The starting design is a 124-residue nanobody, modelled against a LysR substrate-binding domain-containing protein from Pseudomonadota. Every structure described here, and every gain, loss or lack of change in binding, is a computed estimate rather than a measurement.

Target sequence: MPRVSNHANVRNVGARHRLQLTDLEEVTCAAPTCLERFGTPQNIDALKGHQMIWFRSTATGSILPLEFVQNGILRTVSLPTPITVSGADTLAHCARLGLGIIQKPRYSAAEDLAAGRLIELLSDTPPAPSPVSIFYPRDRYLSPRVRVFIDWAVKAFSHQ

Starting nanobody: EVQLVESGGGLVQPGGSLRLSCAASGRISGIFVSGWYRQAPGKGRELVAGITSSGDTPGYADSVKGRFTISRDNAKNTLYLQMNSLRPEDTAVYYCAFLELVGGRRDRGAELYWGQGTLVTVSS

In silico complex, binder last:
């Protein structure tokens, strides 16, 4: 499990520069056992009666609703939850146990989707892509080794 | 708390092979991008190889393409560099780096982790 304390400590320093790397495709998914219990929703309105796993951001303390883009318009849906989590691994584990619907980056769900441990839902109304950024302190220069790695990462995702 | 540990460096003859490993001492839940860079004495820093979390898009510096192969084991959060047909100019300290995703959809960031380095010496 990643240690969010390093992330939080960096947030407590002064003004920061932001370098956006890419936008990540996100997916809505749930385990087969979840769908056996609650049904397979065919559209956003069919989510009534379902449950989700709440993800609490350790950076903001906020709980994230489900998001869907339909006809270019962002819709948010909040569902009841049996559990709130703050880590990506824990979110995936709870989803695989059939505890509720989640949304996460496709790359991080790829193995579960391929293996059938998670099933993609509502693929015609996906969440908005999520931007990924690196933050670094305004009053400090990036070390040369960090800069070389970031420059490569930016180029690698530019060709995607 | 989370530290990356490189291993597999050492002394090898030209034409030989080495396999470098990089493992996290703690838990990292979502590696987004990882890679290897090297620094030879008196030379600039060079990114040797990088790979995305899917493993579908490895990238290599021209100087190592065809000789080095980057790979990773997602279950163990371990990054590998297979180095074949080694040349004296490959002599350097090799470092690994991981970018981990943190936060949720609206505040998603990346956190960088670096290793301490492992020395590779290619010499007759």
């Amino acid at each position: 499990m990643p240690r969010v304390s390093n992330h939080a400590n960096v947030r407590n320093v002064g003004a920061r520069h932001r370098l956006q790397l890419t936008d990540l495709e996100e997916v809505t998914c749930a385990a087969p056992t979840c769908l056996e219990r609650f049904g397979t929703p065919q559209n956003i309105d069919a989510l009534k009666g379902h449950q989700m796993i709440w993800f609490r951001s350790t950076a903001t303390g906020s709980i994230l609703p489900l998001e869907f883009v339909q006809n270019g318009i962002l819709r948010t849906v909040s569902l009841p939850t049996p559990i709130t989590v703050s880590g990506a691994d824990t979110l995936a584990h709870c989803a695989r146990l059939g505890l509720g619907i989640i949304q996460k980056p496709r790359y991080s769900a790829a193995e579960d989707l391929a293996a059938g441990r998670l099933i993609e839902l509502l693929s015609d109304t996906p969440p908005a892509p999520s931007p990924v950024s690196i933050f670094y302190p305004r009053d400090r220069y990036l070390s040369p080794r960090v800069r070389v790695f970031i420059d490569w990462a930016v180029k690698a995702f530019s060709h995607q | 708390e989370v530290q990356l540990v490189e291993s597999g460096g050492g002394l090898v003859q030209p034409g030989g092979s080495l396999r470098l490993s990089c493992a996290a001492s703690g838990r990292i839940s979502g590696i987004f991008v990882s890679g290897w860079y090297r620094q030879a004495p008196g030379k600039g820093r060079e990114l040797v190889a990088g790979i995305t979390s899917s493993g579908d898009t490895p990238g290599y510096a021209d100087s190592v393409k065809g000789r080095f192969t980057i790979s990773r084991d997602n279950a163990k959060n371990t990054l590998y560099l297979q180095m074949n047909s080694l040349r004296p100019e490959d002599t350097a300290v090799y470092y690994c780096a991981f970018l981990e995703l943190v936060g949720g959809r609206r505040d998603r960031g990346a956190e960088l982790y670096w290793g301490q380095g492992t020395l590779v010496t290619v010499s007759s």

Numbering runs sequentially along each chain, not by an antibody scheme. The binder's CDR3 loop lays Arg105, Arg106 and Arg108 beside the target's acidic Glu26 and Glu67. Binder residues Phe32, Val33, Leu99 and Leu112 cover a hydrophobic surface that includes target Phe149, Trp152 and Phe157, while the framework meets target Arg145.

What happens when the binder takes the swap R108K?

Predicted binding is weaker, so the starting design remains the parent sequence, the best so far and the base for the next round. Arg108 forms a salt bridge with target Glu26, hydrogen-bonds to Ser130 and rests against Pro105 and Val132. The lysine variant cannot be placed reliably. Because lysine is also positive, charge alone seems insufficient, and arginine's longer reach and flat guanidinium group may matter.

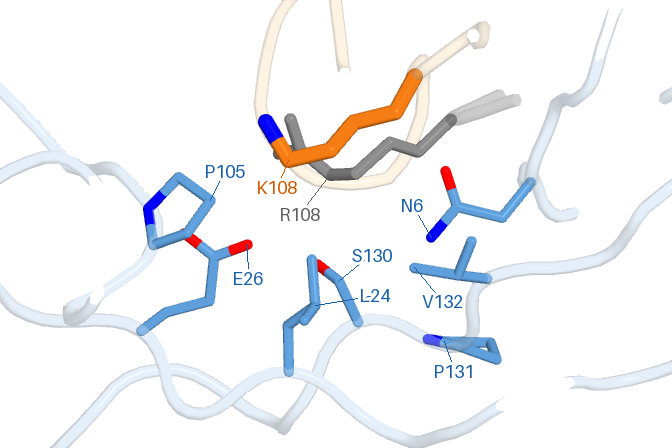
R108K is shown with the old side chain in gray, the new one in orange, and target residues including Glu26, Ser130 and Val132 in blue. These views use one predicted model apiece and draw its polar contacts as dashes; some don't hold up in repeat predictions, and the text doesn't count them.

How does an aromatic ring fare at the same position, with R108F?

It comes out behind in the prediction and is dropped. Phenylalanine could in principle lie against target Pro105 and Val132, but its ring cannot reproduce arginine's bonds to Glu26 and Ser130. That explanation is an inference, since the variant yields no dependable bound structure.

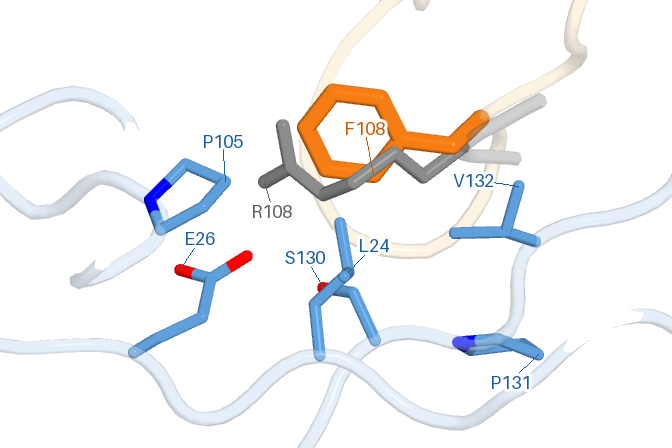
R108F is shown with target Glu26, Pro105 and Val132.

What does V33A/S34M do in CDR1?

Predicted binding is improved, and both swaps enter the parent sequence. Val33 sits against target Phe149, Trp152 and Phe157, whereas the smaller alanine only grazes the latter two. Ser34 brushes target Phe149 and Trp152, and methionine brushes just Trp152. The binder shifts, and its Arg105 stops packing against target Gln103 and Ser130. These thinner contacts do not explain the gain, and neither swap can be credited alone.

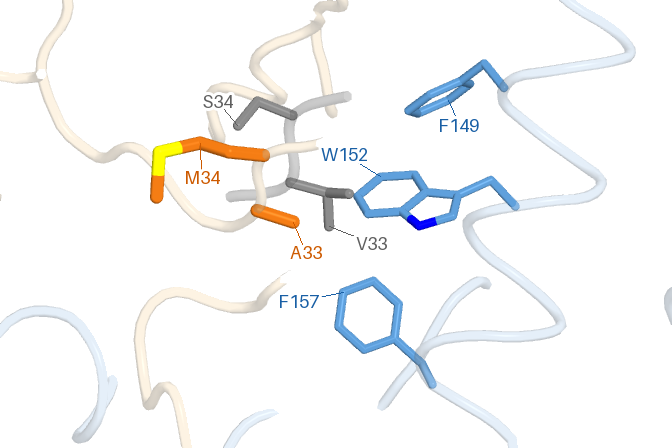
V33A/S34M is shown with target Phe149, Trp152 and Phe157.

What follows from R105L/L112D in CDR3?

Predicted binding is far weaker, and the parent sequence stays. Arg105 forms a salt bridge with target Glu67 and hydrogen-bonds to Gln103 and the Pro65 backbone, which a leucine side chain cannot do. Binder Leu112 lies against target Phe149, an unfavorable neighbor for charged aspartate. Either change could be costly, but the variant has no trustworthy placement to inspect.

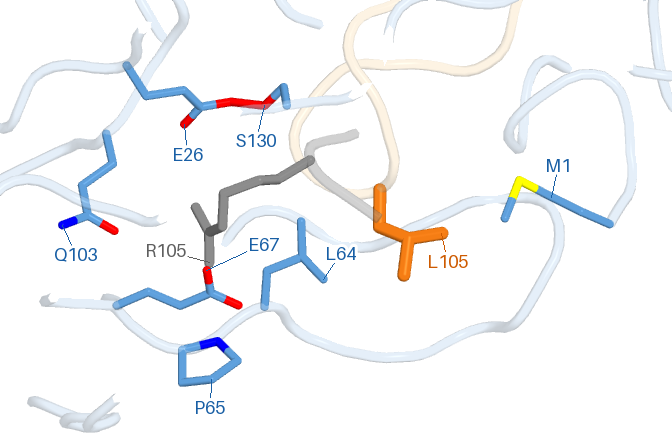
R105L is shown with target Glu26, Pro65, Glu67 and Gln103.

How does F32Y affect the design?

Predicted binding is essentially unchanged, and the swap is not kept. In CDR1, Phe32 contacts target Tyr107 and Phe157. Tyrosine retains both and adds Leu24 and Ala153 as the binder shifts. Either ring appears to suit this hydrophobic patch, and the extra contacts bring no clear advantage.

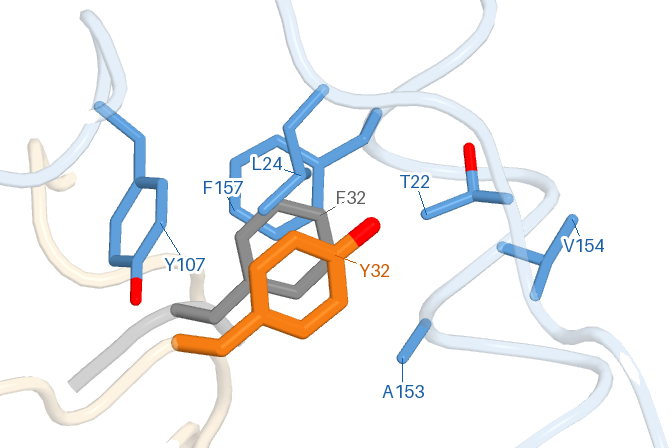
F32Y is shown with target Leu24, Tyr107, Ala153 and Phe157.

What comes of reversing a CDR3 charge with E111R?

This round comes out ahead in the prediction, and Arg111 is carried forward. Neither glutamate nor arginine holds a lasting contact with the target, so direct contacts do not account for the result. A change in overall electrostatics or in the loop's preferred shape is possible.

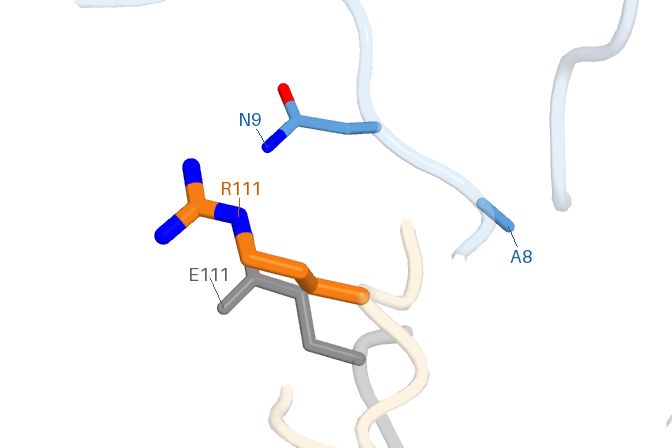
The binder's E111R swap is shown with target Ala8 and Asn9.

How do the lysines of S29K/S53K fare?

Predicted binding is sharply reduced, and both are discarded. In CDR1, Ser29 only skims target Asp89, while lysine forms a salt bridge with it. In CDR2, position 53 touches target Tyr107 before and after. The contacts leave the loss unexplained, though they show that a design can gain a salt bridge and still fall behind.

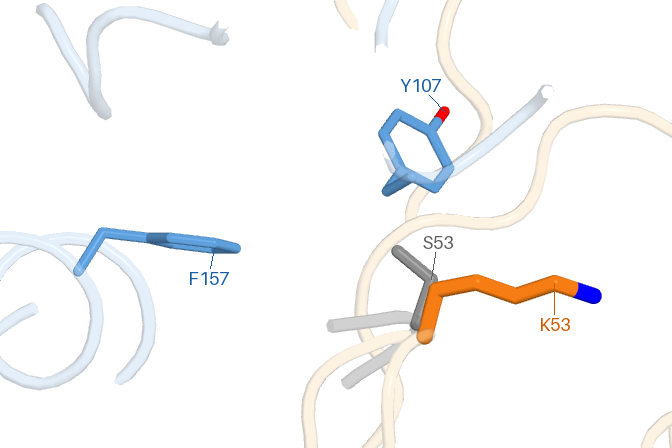
S53K is shown with target Tyr107 and Phe157.

What does tyrosine do in CDR3, with R108Y?

The swap is predicted to impair binding, so Arg108 stays. Tyrosine preserves the packing against target Pro105 and Val132 and the backbone bond to Ser133, but the salt bridge to Glu26 becomes a hydrogen bond. Nearby, binder Asp107 loses its bond to target Ser57. Taken with the lysine and phenylalanine results, this suggests that the site favors arginine's charge and shape together.

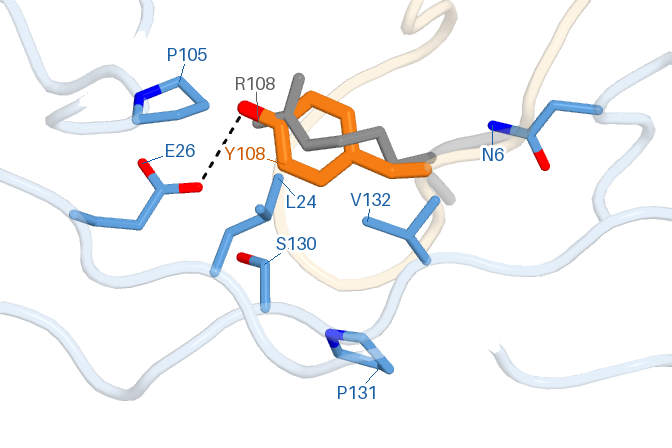
R108Y is shown with target Glu26, Pro105, Ser130 and Val132.

What is the effect of R108V/R111L?

The pair comes out far behind in the prediction and is set aside. Short, nonpolar valine touches only target Val132, giving up arginine's bonds to Glu26, Ser130 and Ser133, and the binder moves. Position 111 still has no stable partner. The lost bonds are a plausible cause, but this round also removes the previously helpful Arg111, so the blame cannot be divided.

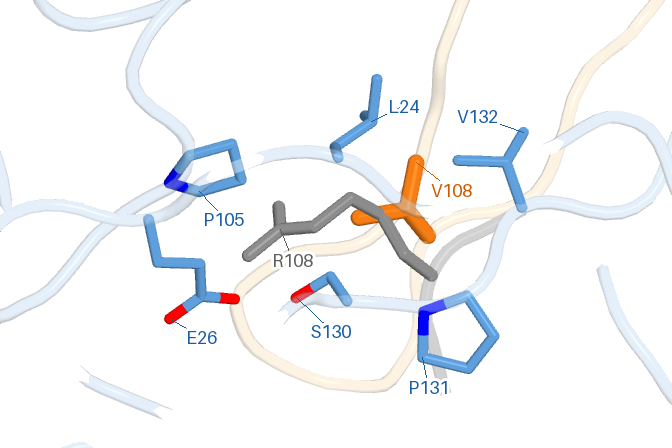
R108V is shown with target Glu26, Ser130 and Val132.

What happens when A110L enlarges a CDR3 side chain?

Predicted binding is stronger, and Leu110 joins the parent sequence. The backbone hydrogen bond to target Ser133 persists, while the side chain trades contact with Ile134 for Leu21 and Val132. Leucine probably fills this hydrophobic space more fully than alanine. The binder also resettles, bringing its Ala33 and Tyr37 against target Phe149 while its Ala97 loses that contact, so the benefit may not be purely local.

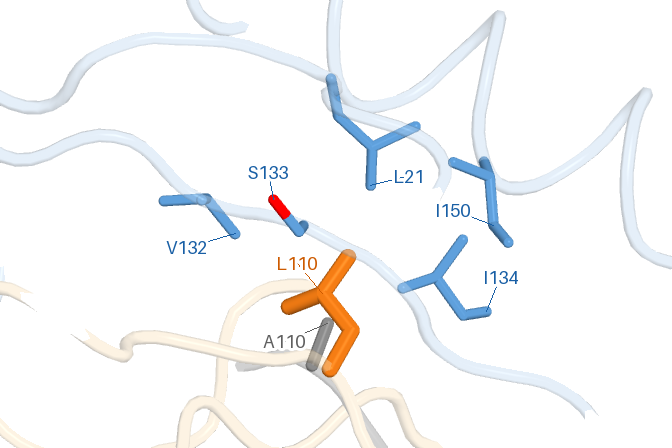
A110L is shown with target Leu21, Val132, Ser133 and Ile134.

How does the design respond to G35A/L99I?

Predicted binding is reduced, and neither swap is retained. In CDR1, alanine presses against target Phe149, which Gly35 hardly reaches. In CDR3, isoleucine meets target Phe149 and Ile150 just as leucine does. Elsewhere, binder Ala97 regains Phe149, but Leu47 loses it, and binder Thr57 loses its bond to target Gln160. Crowding around Phe149 is one possible reading, though neither swap is tested alone.

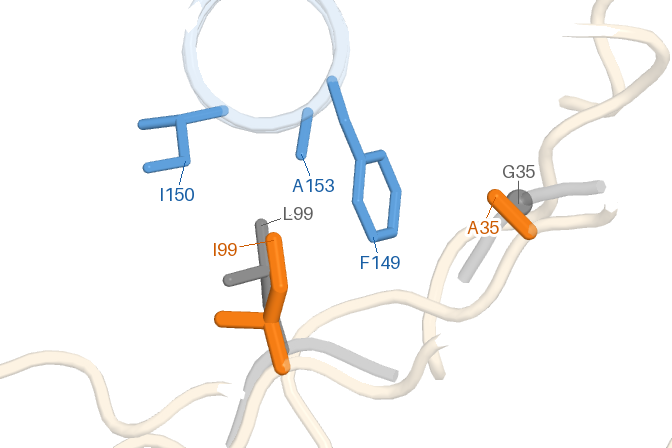
G35A/L99I is shown with target Phe149, Ile150 and Ala153.

What does the added methyl group of G103A do?

It is predicted to impair binding severely, and Gly103 stays. This CDR3 glycine makes only glancing contact with target Phe55 and Ser57, yet with alanine the binder's position becomes uncertain. The loop may need a backbone bend that glycine adopts easily, or there may be no room for a side chain.

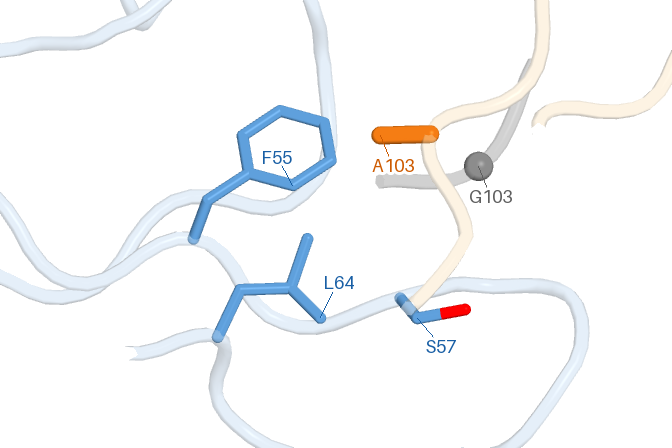
G103A is shown with target Phe55, Ser57 and Leu64.

What does V102D/G109Y change in CDR3?

Predicted binding is improved, and both swaps are carried forward. Val102 has no consistent target partner, whereas aspartate hydrogen-bonds to Thr58. Gly109 only grazes target Val132 and Ser133, whereas tyrosine lays its ring against Phe135. Binder Ser29 also gains a backbone bond to target Asp89. Each new side chain suits its neighbor chemically, so either or both may contribute.

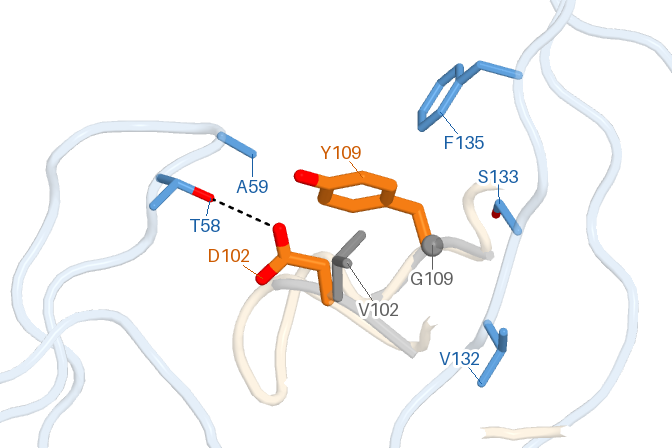
V102D/G109Y is shown with target Thr58, Val132, Ser133 and Phe135.

Where does D56S in CDR2 leave the design?

It comes out about level in the prediction, and the parent sequence keeps Asp56. Aspartate has no persistent target contact, while serine hydrogen-bonds to the backbone of target Ala156. Meanwhile, binder Ile31 loses its backbone bond to target Tyr107, so the gain and loss may cancel.

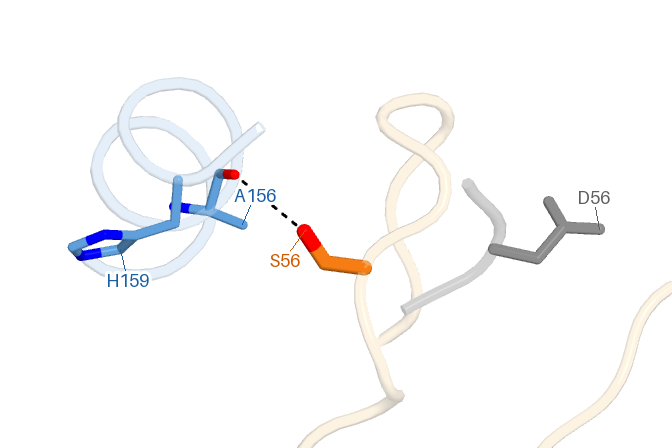
D56S is shown with target Ala156 and His159, with the old binder laid onto the new pose.

What happens when G35Q/G104D replaces a pair of glycines?

Predicted binding is much weaker, and both glycines stay. Their light touches become fuller contacts: Gln35 meets target Phe149 and Trp152, while Asp104 lies against Phe55 and Leu64 and hydrogen-bonds to Ser57. However, the binder shifts, and its CDR1 gives up contacts with target Tyr107, Phe149 and Val154. The added bulk at either position may push it out of a better fit.

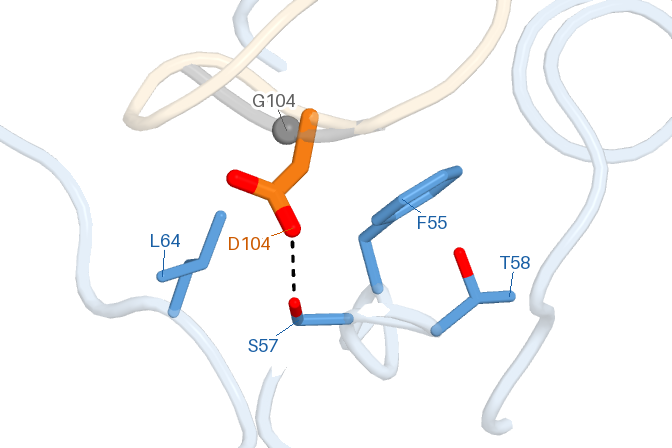
G104D is shown with target Phe55, Ser57, Thr58 and Leu64.

How does R105L/L112T compare with the parent sequence?

It comes out far behind in the prediction and is not adopted. No reliable complex emerges. Leucine again cannot supply Arg105's bonds to target Pro65, Glu67 and Gln103, and threonine offers less hydrophobic surface than Leu112 to target Val146 and Phe149. The large loss recurs without a charge at position 112, which casts suspicion on R105L, but both rounds also remove Leu112.

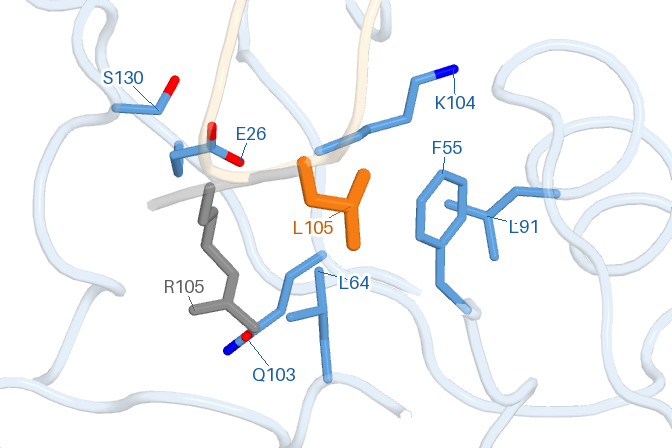
R105L is shown with target Glu26, Phe55, Gln103 and Ser130.

Which design is best overall?

It carries V33A/S34M/V102D/G109Y/A110L/E111R. Its predicted binding is far stronger than that of the starting design, and its interface is modelled with confidence.

Final nanobody: EVQLVESGGGLVQPGGSLRLSCAASGRISGIFAMGWYRQAPGKGRELVAGITSSGDTPGYADSVKGRFTISRDNAKNTLYLQMNSLRPEDTAVYYCAFLELDGGRRDRYLRLYWGQGTLVTVSS

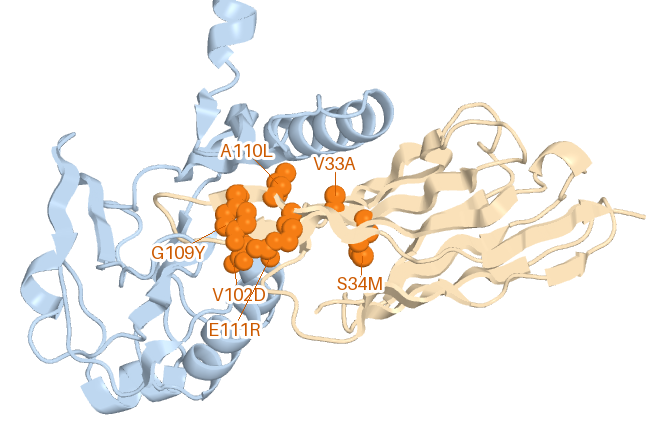
The whole final complex is shown with the target in pale blue, the binder in pale orange, and side chains that differ from the start as orange spheres.

What does this target want from a binder?

The predictions favor a CDR3 that meets the target's acidic residues with arginine. The clearest case is Arg108 at target Glu26, where lysine, phenylalanine and tyrosine all fall short. Arg105 and Arg106 pair with target Glu67, although neither is tested alone. The predictions also favor hydrophobic Leu110 against target Leu21 and Val132, arginine over glutamate at binder position 111, and Asp102 together with Tyr109, facing target Thr58 and Phe135.

On the target's hydrophobic surface around Phe149 and Phe157, the favored binder has an aromatic ring at position 32, Ala33 together with Met34, and leucines at 99 and 112.

The predictions argue against even a small side chain at binder Gly103. On the less direct evidence of paired swaps, they also discourage enlarging Gly35 or Gly104, making position 112 polar, replacing Arg105 with leucine, or placing lysines at both 29 and 53.